Side-chain replacements in an antibody Fv against mouse Plexin-A4

The starting design was an antibody Fv set against an IPT/TIG domain of mouse Plexin-A4. All structures and binding effects described here were computed, and none was measured in a laboratory.

Target sequence: PRITEIIPVTGPREGGTKVTIRGENLGLEFRDIASHVKVAGVECSPLVDGYIPAEQIVCEMGEAKPSQHAGFVEICVAVCRPEFMARSSQLYYFM

Starting design: VH: EVQLLESGGGLVQPGGSLRLSCAASGFSIEDYVLAWVRQAPGKGLEWVSLLLNDDDQIYYADSVKGRFTISRDNSKNTLFLQMNRLRVEDTAVYFCVRMSVENGVFDFLWGRGTLVTVSS VL: DIQMTQSPSTLSASVGDRVTMTCRASQTVNNLLAWYQQKPGKAPKLLIYQASNLQSGIPSRFSGSGSGTEFTLTISSLQPDDVATYYCQQMNHYMTFGLGTKVEIK

In silico complex, binder last:
């Protein structure tokens, strides 16, 4: 799997932002990606109606701790092993 | 008195090693994003490494991957940069940087820098 | 990696002049663009974050504009204290600095 774009790249610490993650090989069905989507170390809950097989994940941000400022998006496709994980090149910033 | 103080720079031959330290005071380093940024004499700034506040996300510039290692010791409130297999082009002032975002405002705290000279 | 191109390399102007400098990114950085001022022997000082937001304590004669790939820093009335090198930094894909614009008084 590969992440090519994150939209948006900022959001409030309180959570609730819907983050679109675009890429390649992002699973064949929703359950492949549902167990591990993190944005800057914070759980981002995947939304089934935003999922496009292989291409797109949409998730809703949880609340960030005061010590969390920025980080990469990480996803697992089916299992959390290195060959089935992707990490973004973009940073997401809590504002 | 919130500050960062770098040490450990000096003169070293190509192929050698140095370990830089960055002592933080007035705050806990575990709560912040930490970085090393370097500047060659008379040149611009270059990002070297980024240590995110949850420790499982470390990043290196391609020019230093496999040679440099960023780490921290929270009990000593100190950030480190281990530099191995040094090259002449690694000659620079190395700055320790703290980054945070507070209430929608970016905050960057810079140390004074420490000079590393790599020459025969 | 994103390349940041600053122009001009050197800018010479008189006290009181309006000066502008540009920063171009090889691909979009959205608004995640910062401007820094650096004087010799000192660490860089943040002037502008997110393309246009003035950092606390920075004089209002500094302003930033742009988004995507093209950005401008403006000093509305150049002062002697503004003699420095100015760097842009993108923060969208990791962090990359431009090579700087050196500002001097004529």

Residues are numbered sequentially along each chain. Heavy-chain Asp31, Val33, Ser100 and Val101 surrounded the target's Ser67–His69 loop, while heavy-chain Leu52, Gln57 and Tyr59 gathered around target Phe72. Heavy-chain Phe106 lay against target Tyr93 and Met95, and light-chain residues 91–94, in CDR-L3, hydrogen-bonded along the target's Ser89–Tyr93 stretch.

The first design, heavy-chain N53G, was predicted to weaken binding greatly. This CDR-H2 asparagine had hydrogen-bonded to the backbone of target Ser67, which glycine only grazed. The pose shifted, and heavy-chain Leu52 left target Gly71 and Phe72 for backbone bonds with His69 and Ala70.

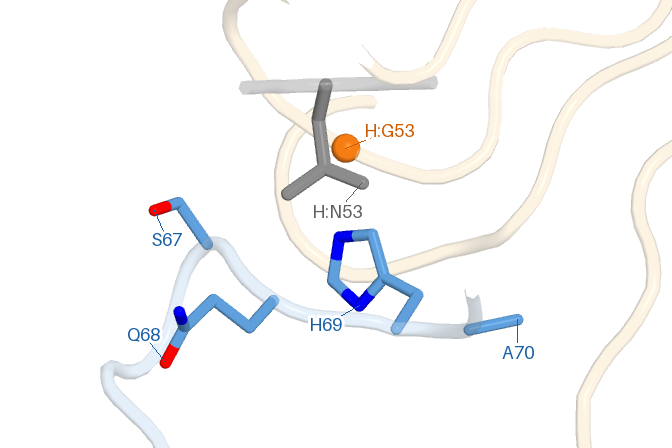
Heavy-chain N53G near target Ser67 and His69, with the old side chain gray, the new one orange and target residues blue. Each close-up shows one of several predicted models, with close polar atoms joined by dashes; a bond that most other predictions lack is treated as absent in the text.

Light-chain Y94F fell far below the starting design in silico. The tyrosine had rested against target Phe72 and Ser89, with a backbone bond to the latter. The variant could not be docked reliably, so contacts cannot explain why removing a hydroxyl cost so much.

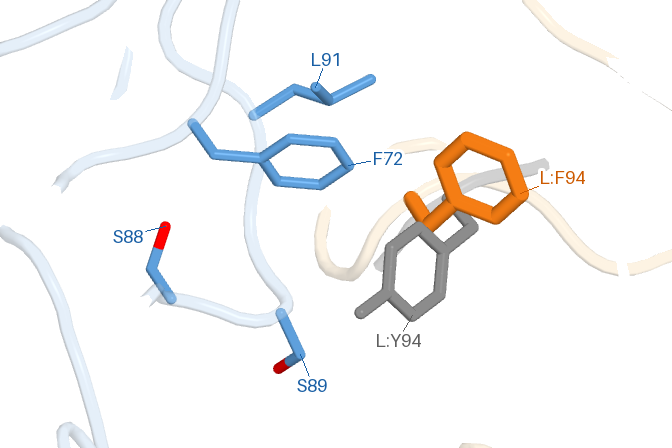
Light-chain Y94F with target Phe72 and Ser89.

Heavy-chain V33M/N53G with light-chain H93T/M95W raised predicted affinity and became the running best. In CDR-H1, Met33 kept valine's contact with target His69 and also reached Tyr93. Light-chain Thr93 bonded to the backbone of target Ser89, where histidine had bonded to the side chain, while Trp95 remained peripheral. Gly53 again gave up its bond to target Ser67, so its companions apparently compensated, though none could be credited individually.

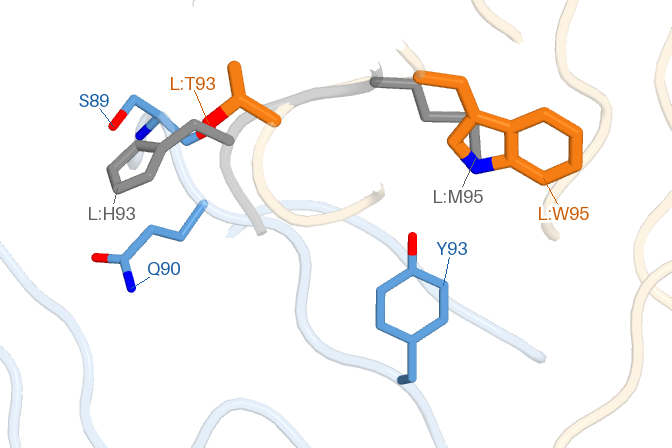
Light-chain H93T/M95W beside target Ser89, Gln90 and Tyr93.

Heavy-chain D54E/V101R with light-chain M91F/Y94F was predicted to diminish binding sharply, and no dependable complex emerged. Heavy-chain Asp54 and Val101 had engaged target Ser67 and Met95, and light-chain Met91 and Tyr94 had bonded to target Tyr93 and Arg87. Y94F was a plausible culprit, given its earlier result alone.

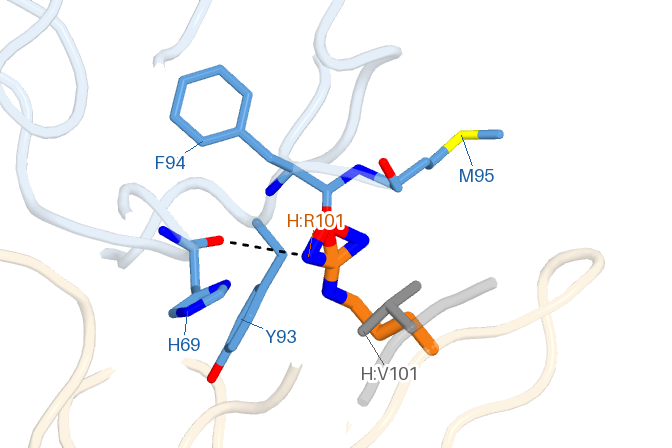
Heavy-chain V101R near target His69 and Met95.

Pairing heavy-chain Y32A with light-chain Y94R left predicted affinity essentially unchanged. Heavy-chain position 32 only brushed target His69 with either side chain. The arginine preserved tyrosine's contact with target Phe72 but lost its hydrogen bond to Arg87.

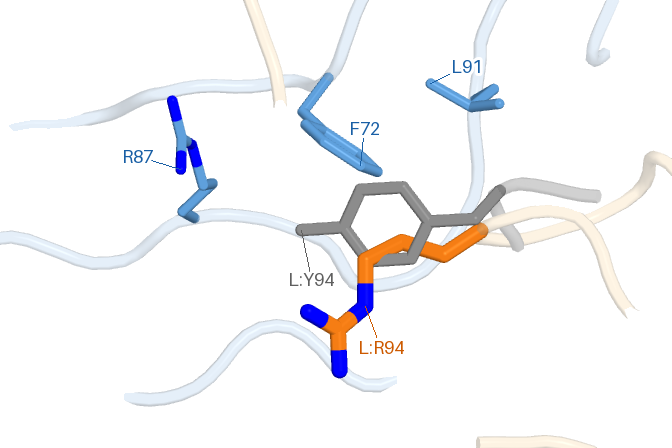
Light-chain Y94R with target Phe72 and Arg87.

Predicted affinity was much lower for heavy-chain D31S/Y32H with light-chain N30H/T93L. The heavy-chain positions stayed marginal, and light-chain His30 settled against target Val9. Leu93 reached target Phe72 but lacked threonine's bond to the Ser89 backbone. That polar loss may have contributed, although the previous design had shed the same bond without penalty.

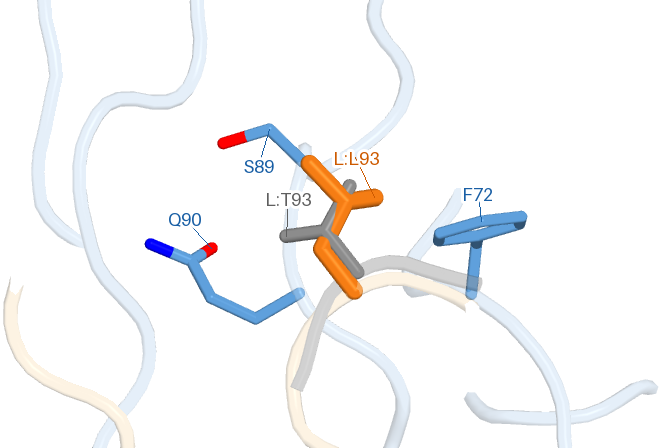
Light-chain T93L among target Phe72, Ser89 and Gln90.

Heavy-chain D55G with light-chain N92Y was predicted to boost binding, and both replacements were carried forward. Tyr92 retained asparagine's backbone bond to target Leu91, laid its ring against Val9 and Gln90, and hydrogen-bonded to Gln90. Heavy-chain position 55 made no lasting target contact, yet Leu52 returned to target Phe72. Added aromatic contact or a relaxed CDR-H2 loop could each have helped.

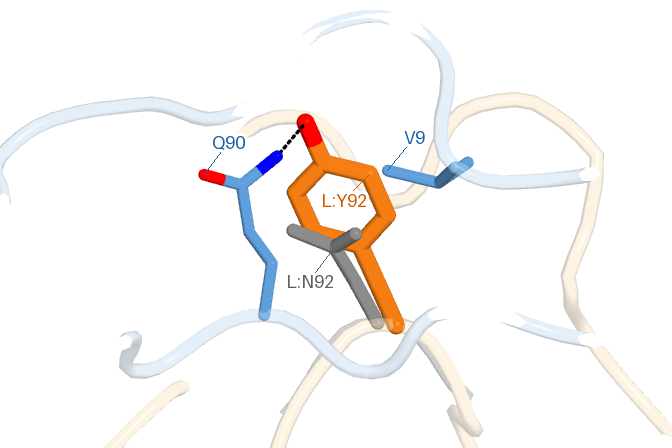
Light-chain N92Y beside target Val9 and Gln90.

Heavy-chain D54S performed on a par with the running best in silico. Aspartate had formed a salt bridge with target Lys65, whereas serine merely skirted Ser67 and Gln68. The ion pair seemed dispensable, as solvent-exposed ones often are.

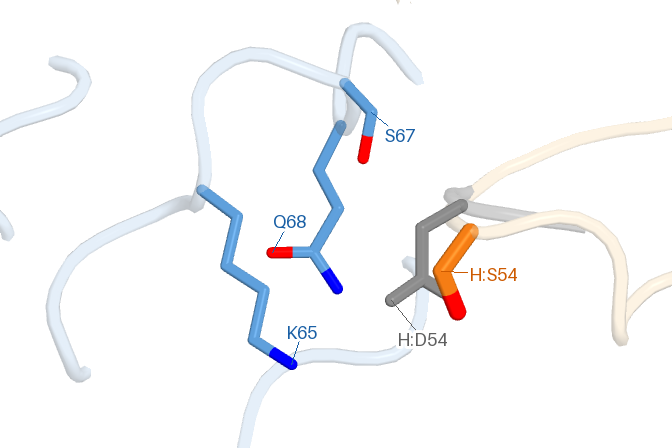
Heavy-chain D54S near target Lys65, Ser67 and Gln68.

Heavy-chain Y32N/E102H with light-chain M91V/Y92Q underperformed by a wide margin in silico. The heavy-chain positions had little target contact, and light-chain Val91 preserved methionine's interactions with target Tyr93. Gln92 lost the contact with target Val9 and the bond to Gln90, while CDR-H2 relinquished interactions with Lys65, Ala70 and Phe72. The damage could not be assigned to one replacement.

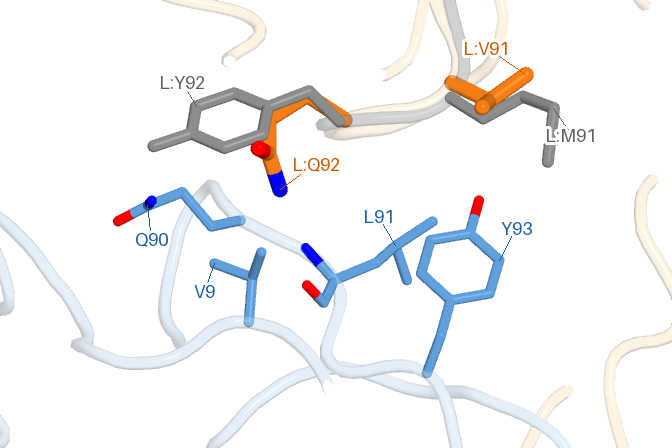
Light-chain M91V/Y92Q with target Val9, Gln90 and Tyr93.

Heavy-chain Y59L/V101H was predicted to weaken binding. Leu59 still met target Phe72 but, unlike tyrosine, reached neither Arg87 nor Glu74. In CDR-H3, His101 gained bonds to target Thr10 and Phe94 while losing the backbone bond to His69. The pose moved, suggesting that the new bonds came at the expense of the overall fit.

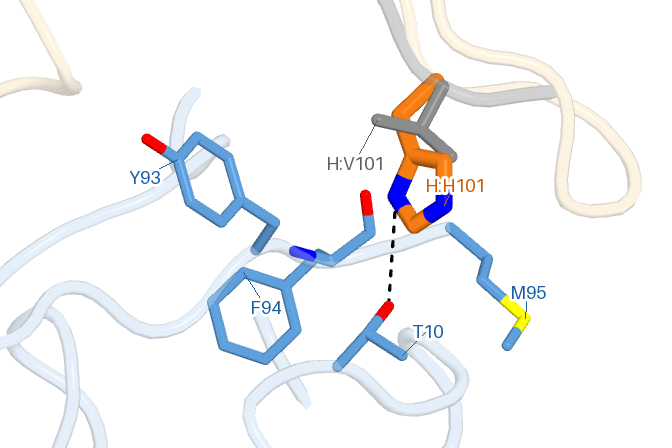
Heavy-chain V101H near target Thr10, Phe94 and Met95, with the old binder laid onto the new pose.

Heavy-chain M33V with light-chain Y92N/T93H/W95M made little difference to predicted affinity. All four restored starting residues. Heavy-chain Val33 withdrew from target His69 and Ala70, and light-chain Asn92 from Val9, but Asn92 and His93 hydrogen-bonded to target Gln90 and Ser89. Only heavy-chain Gly53 and Gly55 now differed from the start, hinting that this pair accounted for much of the earlier gain.

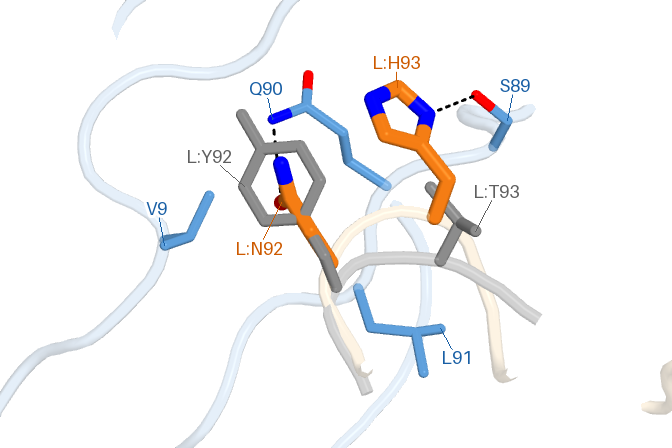
Light-chain Y92N/T93H along target Val9, Ser89 and Gln90.

Predicted affinity dropped with heavy-chain Y59E/M99Y/V101R and light-chain M91Y. Glu59 formed a salt bridge with target Arg87, Tyr99 added contact with His69, and light-chain Tyr91 behaved much like methionine. However, heavy-chain Arg101 lost valine's backbone bond to target His69, and Met33 and Ser100 also disengaged from that residue. The bulkier CDR-H3 may have crowded the target loop.

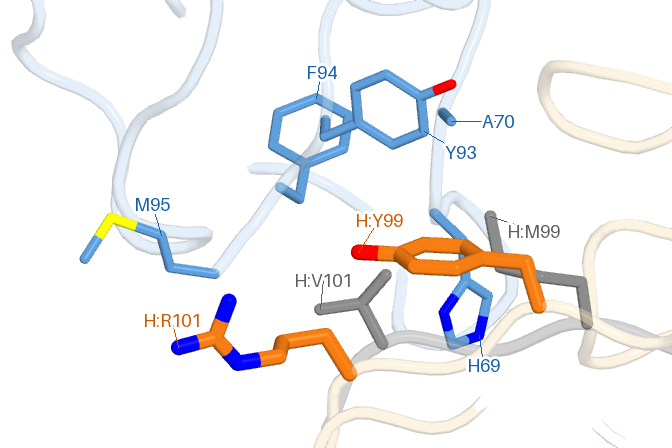
Heavy-chain M99Y/V101R near target His69, Tyr93 and Met95.

Heavy-chain Q57R/S100Q/V101L with light-chain Y94L roughly matched the running best in silico. Heavy-chain Arg57 lost glutamine's bond to the target's Phe72 backbone, and Gln100 left His69. Leu101 also released target His69 but lay against Thr10 and Met95, suggesting that an aliphatic side chain suited this patch. Light-chain Leu94 kept contact with target Phe72 without bonding to Arg87.

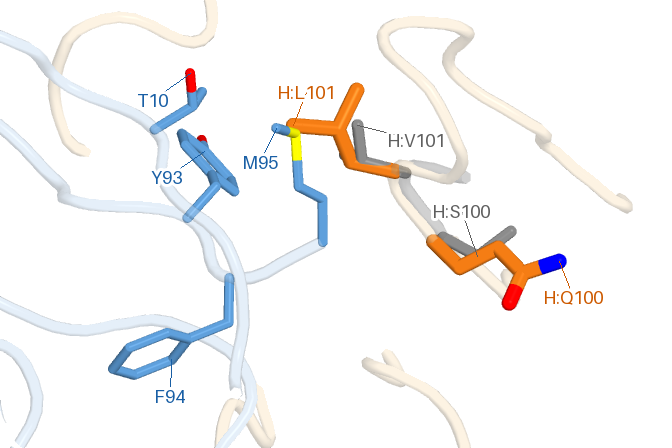
Heavy-chain S100Q/V101L near target Thr10 and Met95, with the old binder laid onto the new pose.

Heavy-chain V105I had no appreciable effect on predicted binding. Neither side chain at this CDR-H3 position persistently touched the target, so the extra carbon presumably had nothing to engage.

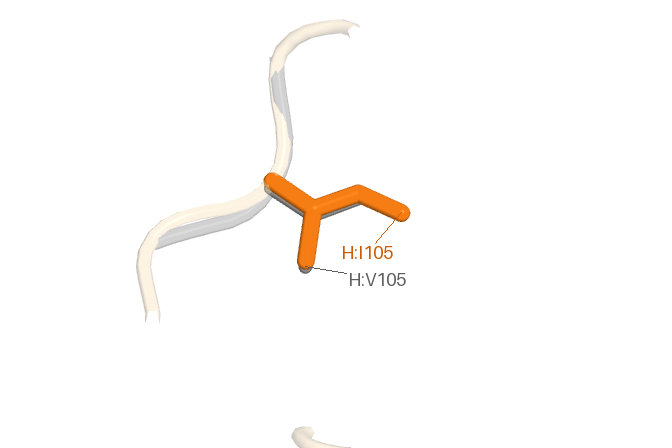
Heavy-chain V105I, with no target residue close enough to be drawn.

Light-chain Y94R, this time alone, was predicted to strengthen binding and became the running best. Arginine again kept the contact with target Phe72 and gave up the bond to Arg87, while heavy-chain Gln57 closed against target Gly71, Phe72 and Glu74. The benefit may therefore have been indirect, since placing a positive charge near Arg87 offers no obvious attraction. Its earlier neutral result could have reflected the accompanying Y32A or the different background.

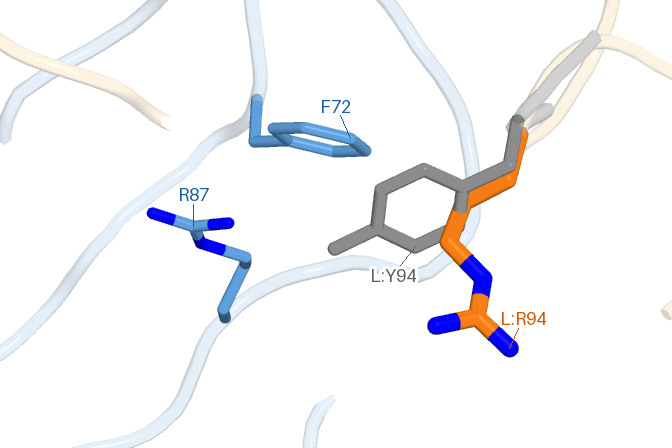
Light-chain Y94R beside target Phe72 and Arg87.

With light-chain Y92F, predicted affinity held steady. Phenylalanine preserved the contacts with target Val9 and Gln90 and the backbone bond to Leu91. The lost hydrogen bond to Gln90 apparently mattered little.

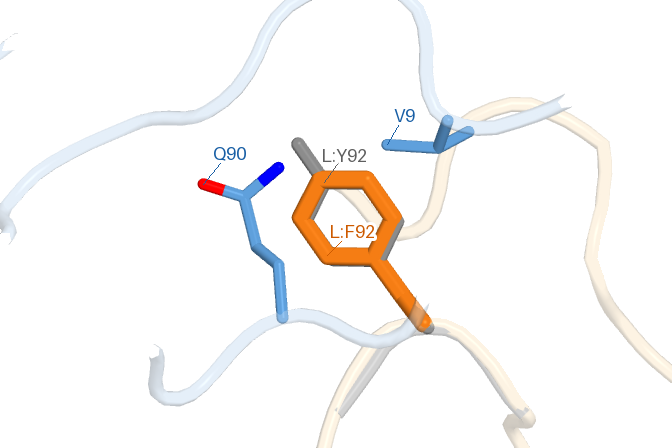
Light-chain Y92F against target Val9 and Gln90.

Heavy-chain Y59F neither outperformed nor underperformed the running best in silico. Both rings rested against target Phe72, and the tyrosine hydroxyl had no target partner in this background.

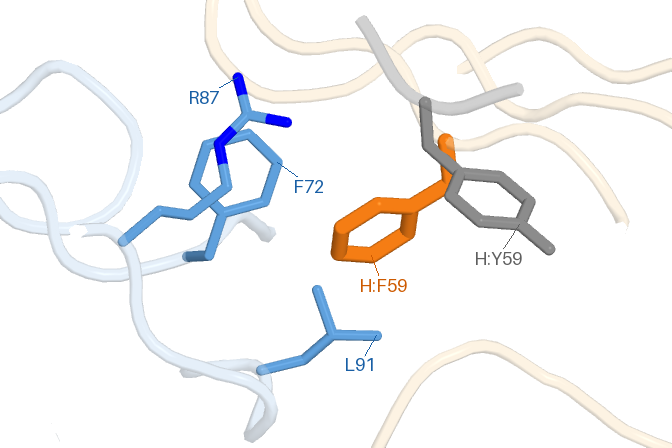
Heavy-chain Y59F near target Phe72 and Arg87.

Heavy-chain L52Y/I58G produced no clear change in predicted binding. Tyr52 kept leucine's contacts, reached target Ala40 and bonded to the Phe72 backbone. Gly58 lost isoleucine's backbone bond to target Arg87, and bonds from CDR-H2 to Ser67 and Ala70 also lapsed, so gains and losses may have cancelled.

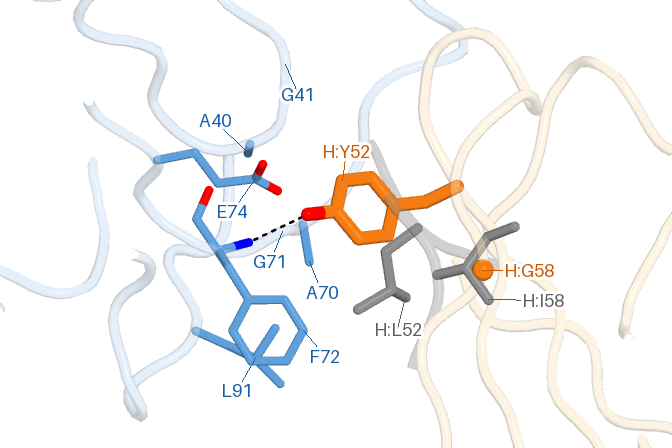
Heavy-chain L52Y/I58G near target Ala40, Gly71 and Phe72.

The best design overall combined heavy-chain V33M/N53G/D55G with light-chain N92Y/H93T/Y94R/M95W. Its predicted affinity was far higher than that of the starting design, and its interface was modelled with confidence.

Final design: VH: EVQLLESGGGLVQPGGSLRLSCAASGFSIEDYMLAWVRQAPGKGLEWVSLLLGDGDQIYYADSVKGRFTISRDNSKNTLFLQMNRLRVEDTAVYFCVRMSVENGVFDFLWGRGTLVTVSS VL: DIQMTQSPSTLSASVGDRVTMTCRASQTVNNLLAWYQQKPGKAPKLLIYQASNLQSGIPSRFSGSGSGTEFTLTISSLQPDDVATYYCQQMYTRWTFGLGTKVEIK

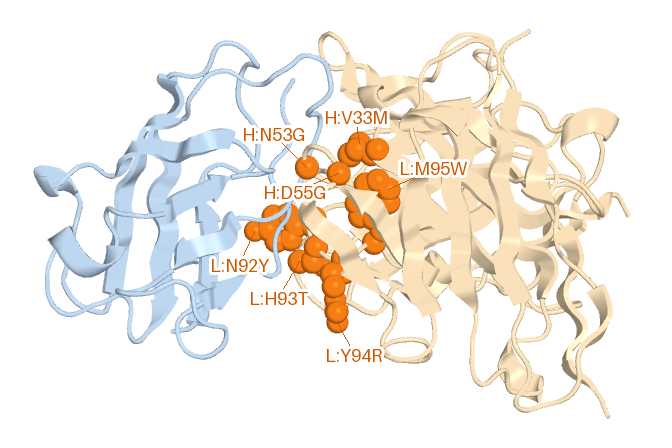
The final complex, with the target pale blue, the binder pale orange and side chains that differ from the start as orange spheres.

The predictions favored a binder that held the target's His69–Phe72 segment and its Ser89–Met95 stretch together, largely through backbone hydrogen bonds and nonpolar contact. Around target Phe72, they supported leucine or tyrosine at heavy-chain 52, an aromatic ring at heavy-chain 59 and arginine at light-chain 94. Target Met95 and Tyr93 suited hydrophobic partners, namely valine or leucine at heavy-chain 101, phenylalanine at heavy-chain 106 and methionine at light-chain 91. Light-chain 92 kept its backbone bond to target Leu91 with tyrosine, phenylalanine or asparagine, and light-chain 93 did well with polar threonine or histidine beside target Ser89. Glycines at heavy-chain 53 and 55 were favored together.

The predictions argued against heavy-chain N53G alone and phenylalanine at light-chain 94. They also disfavored arginine or histidine at heavy-chain 101, non-aromatic residues at heavy-chain 59, and light-chain Gln92 or Leu93, although these appeared only in combinations. Salt bridges to target Lys65 or Arg87 brought no evident predicted advantage.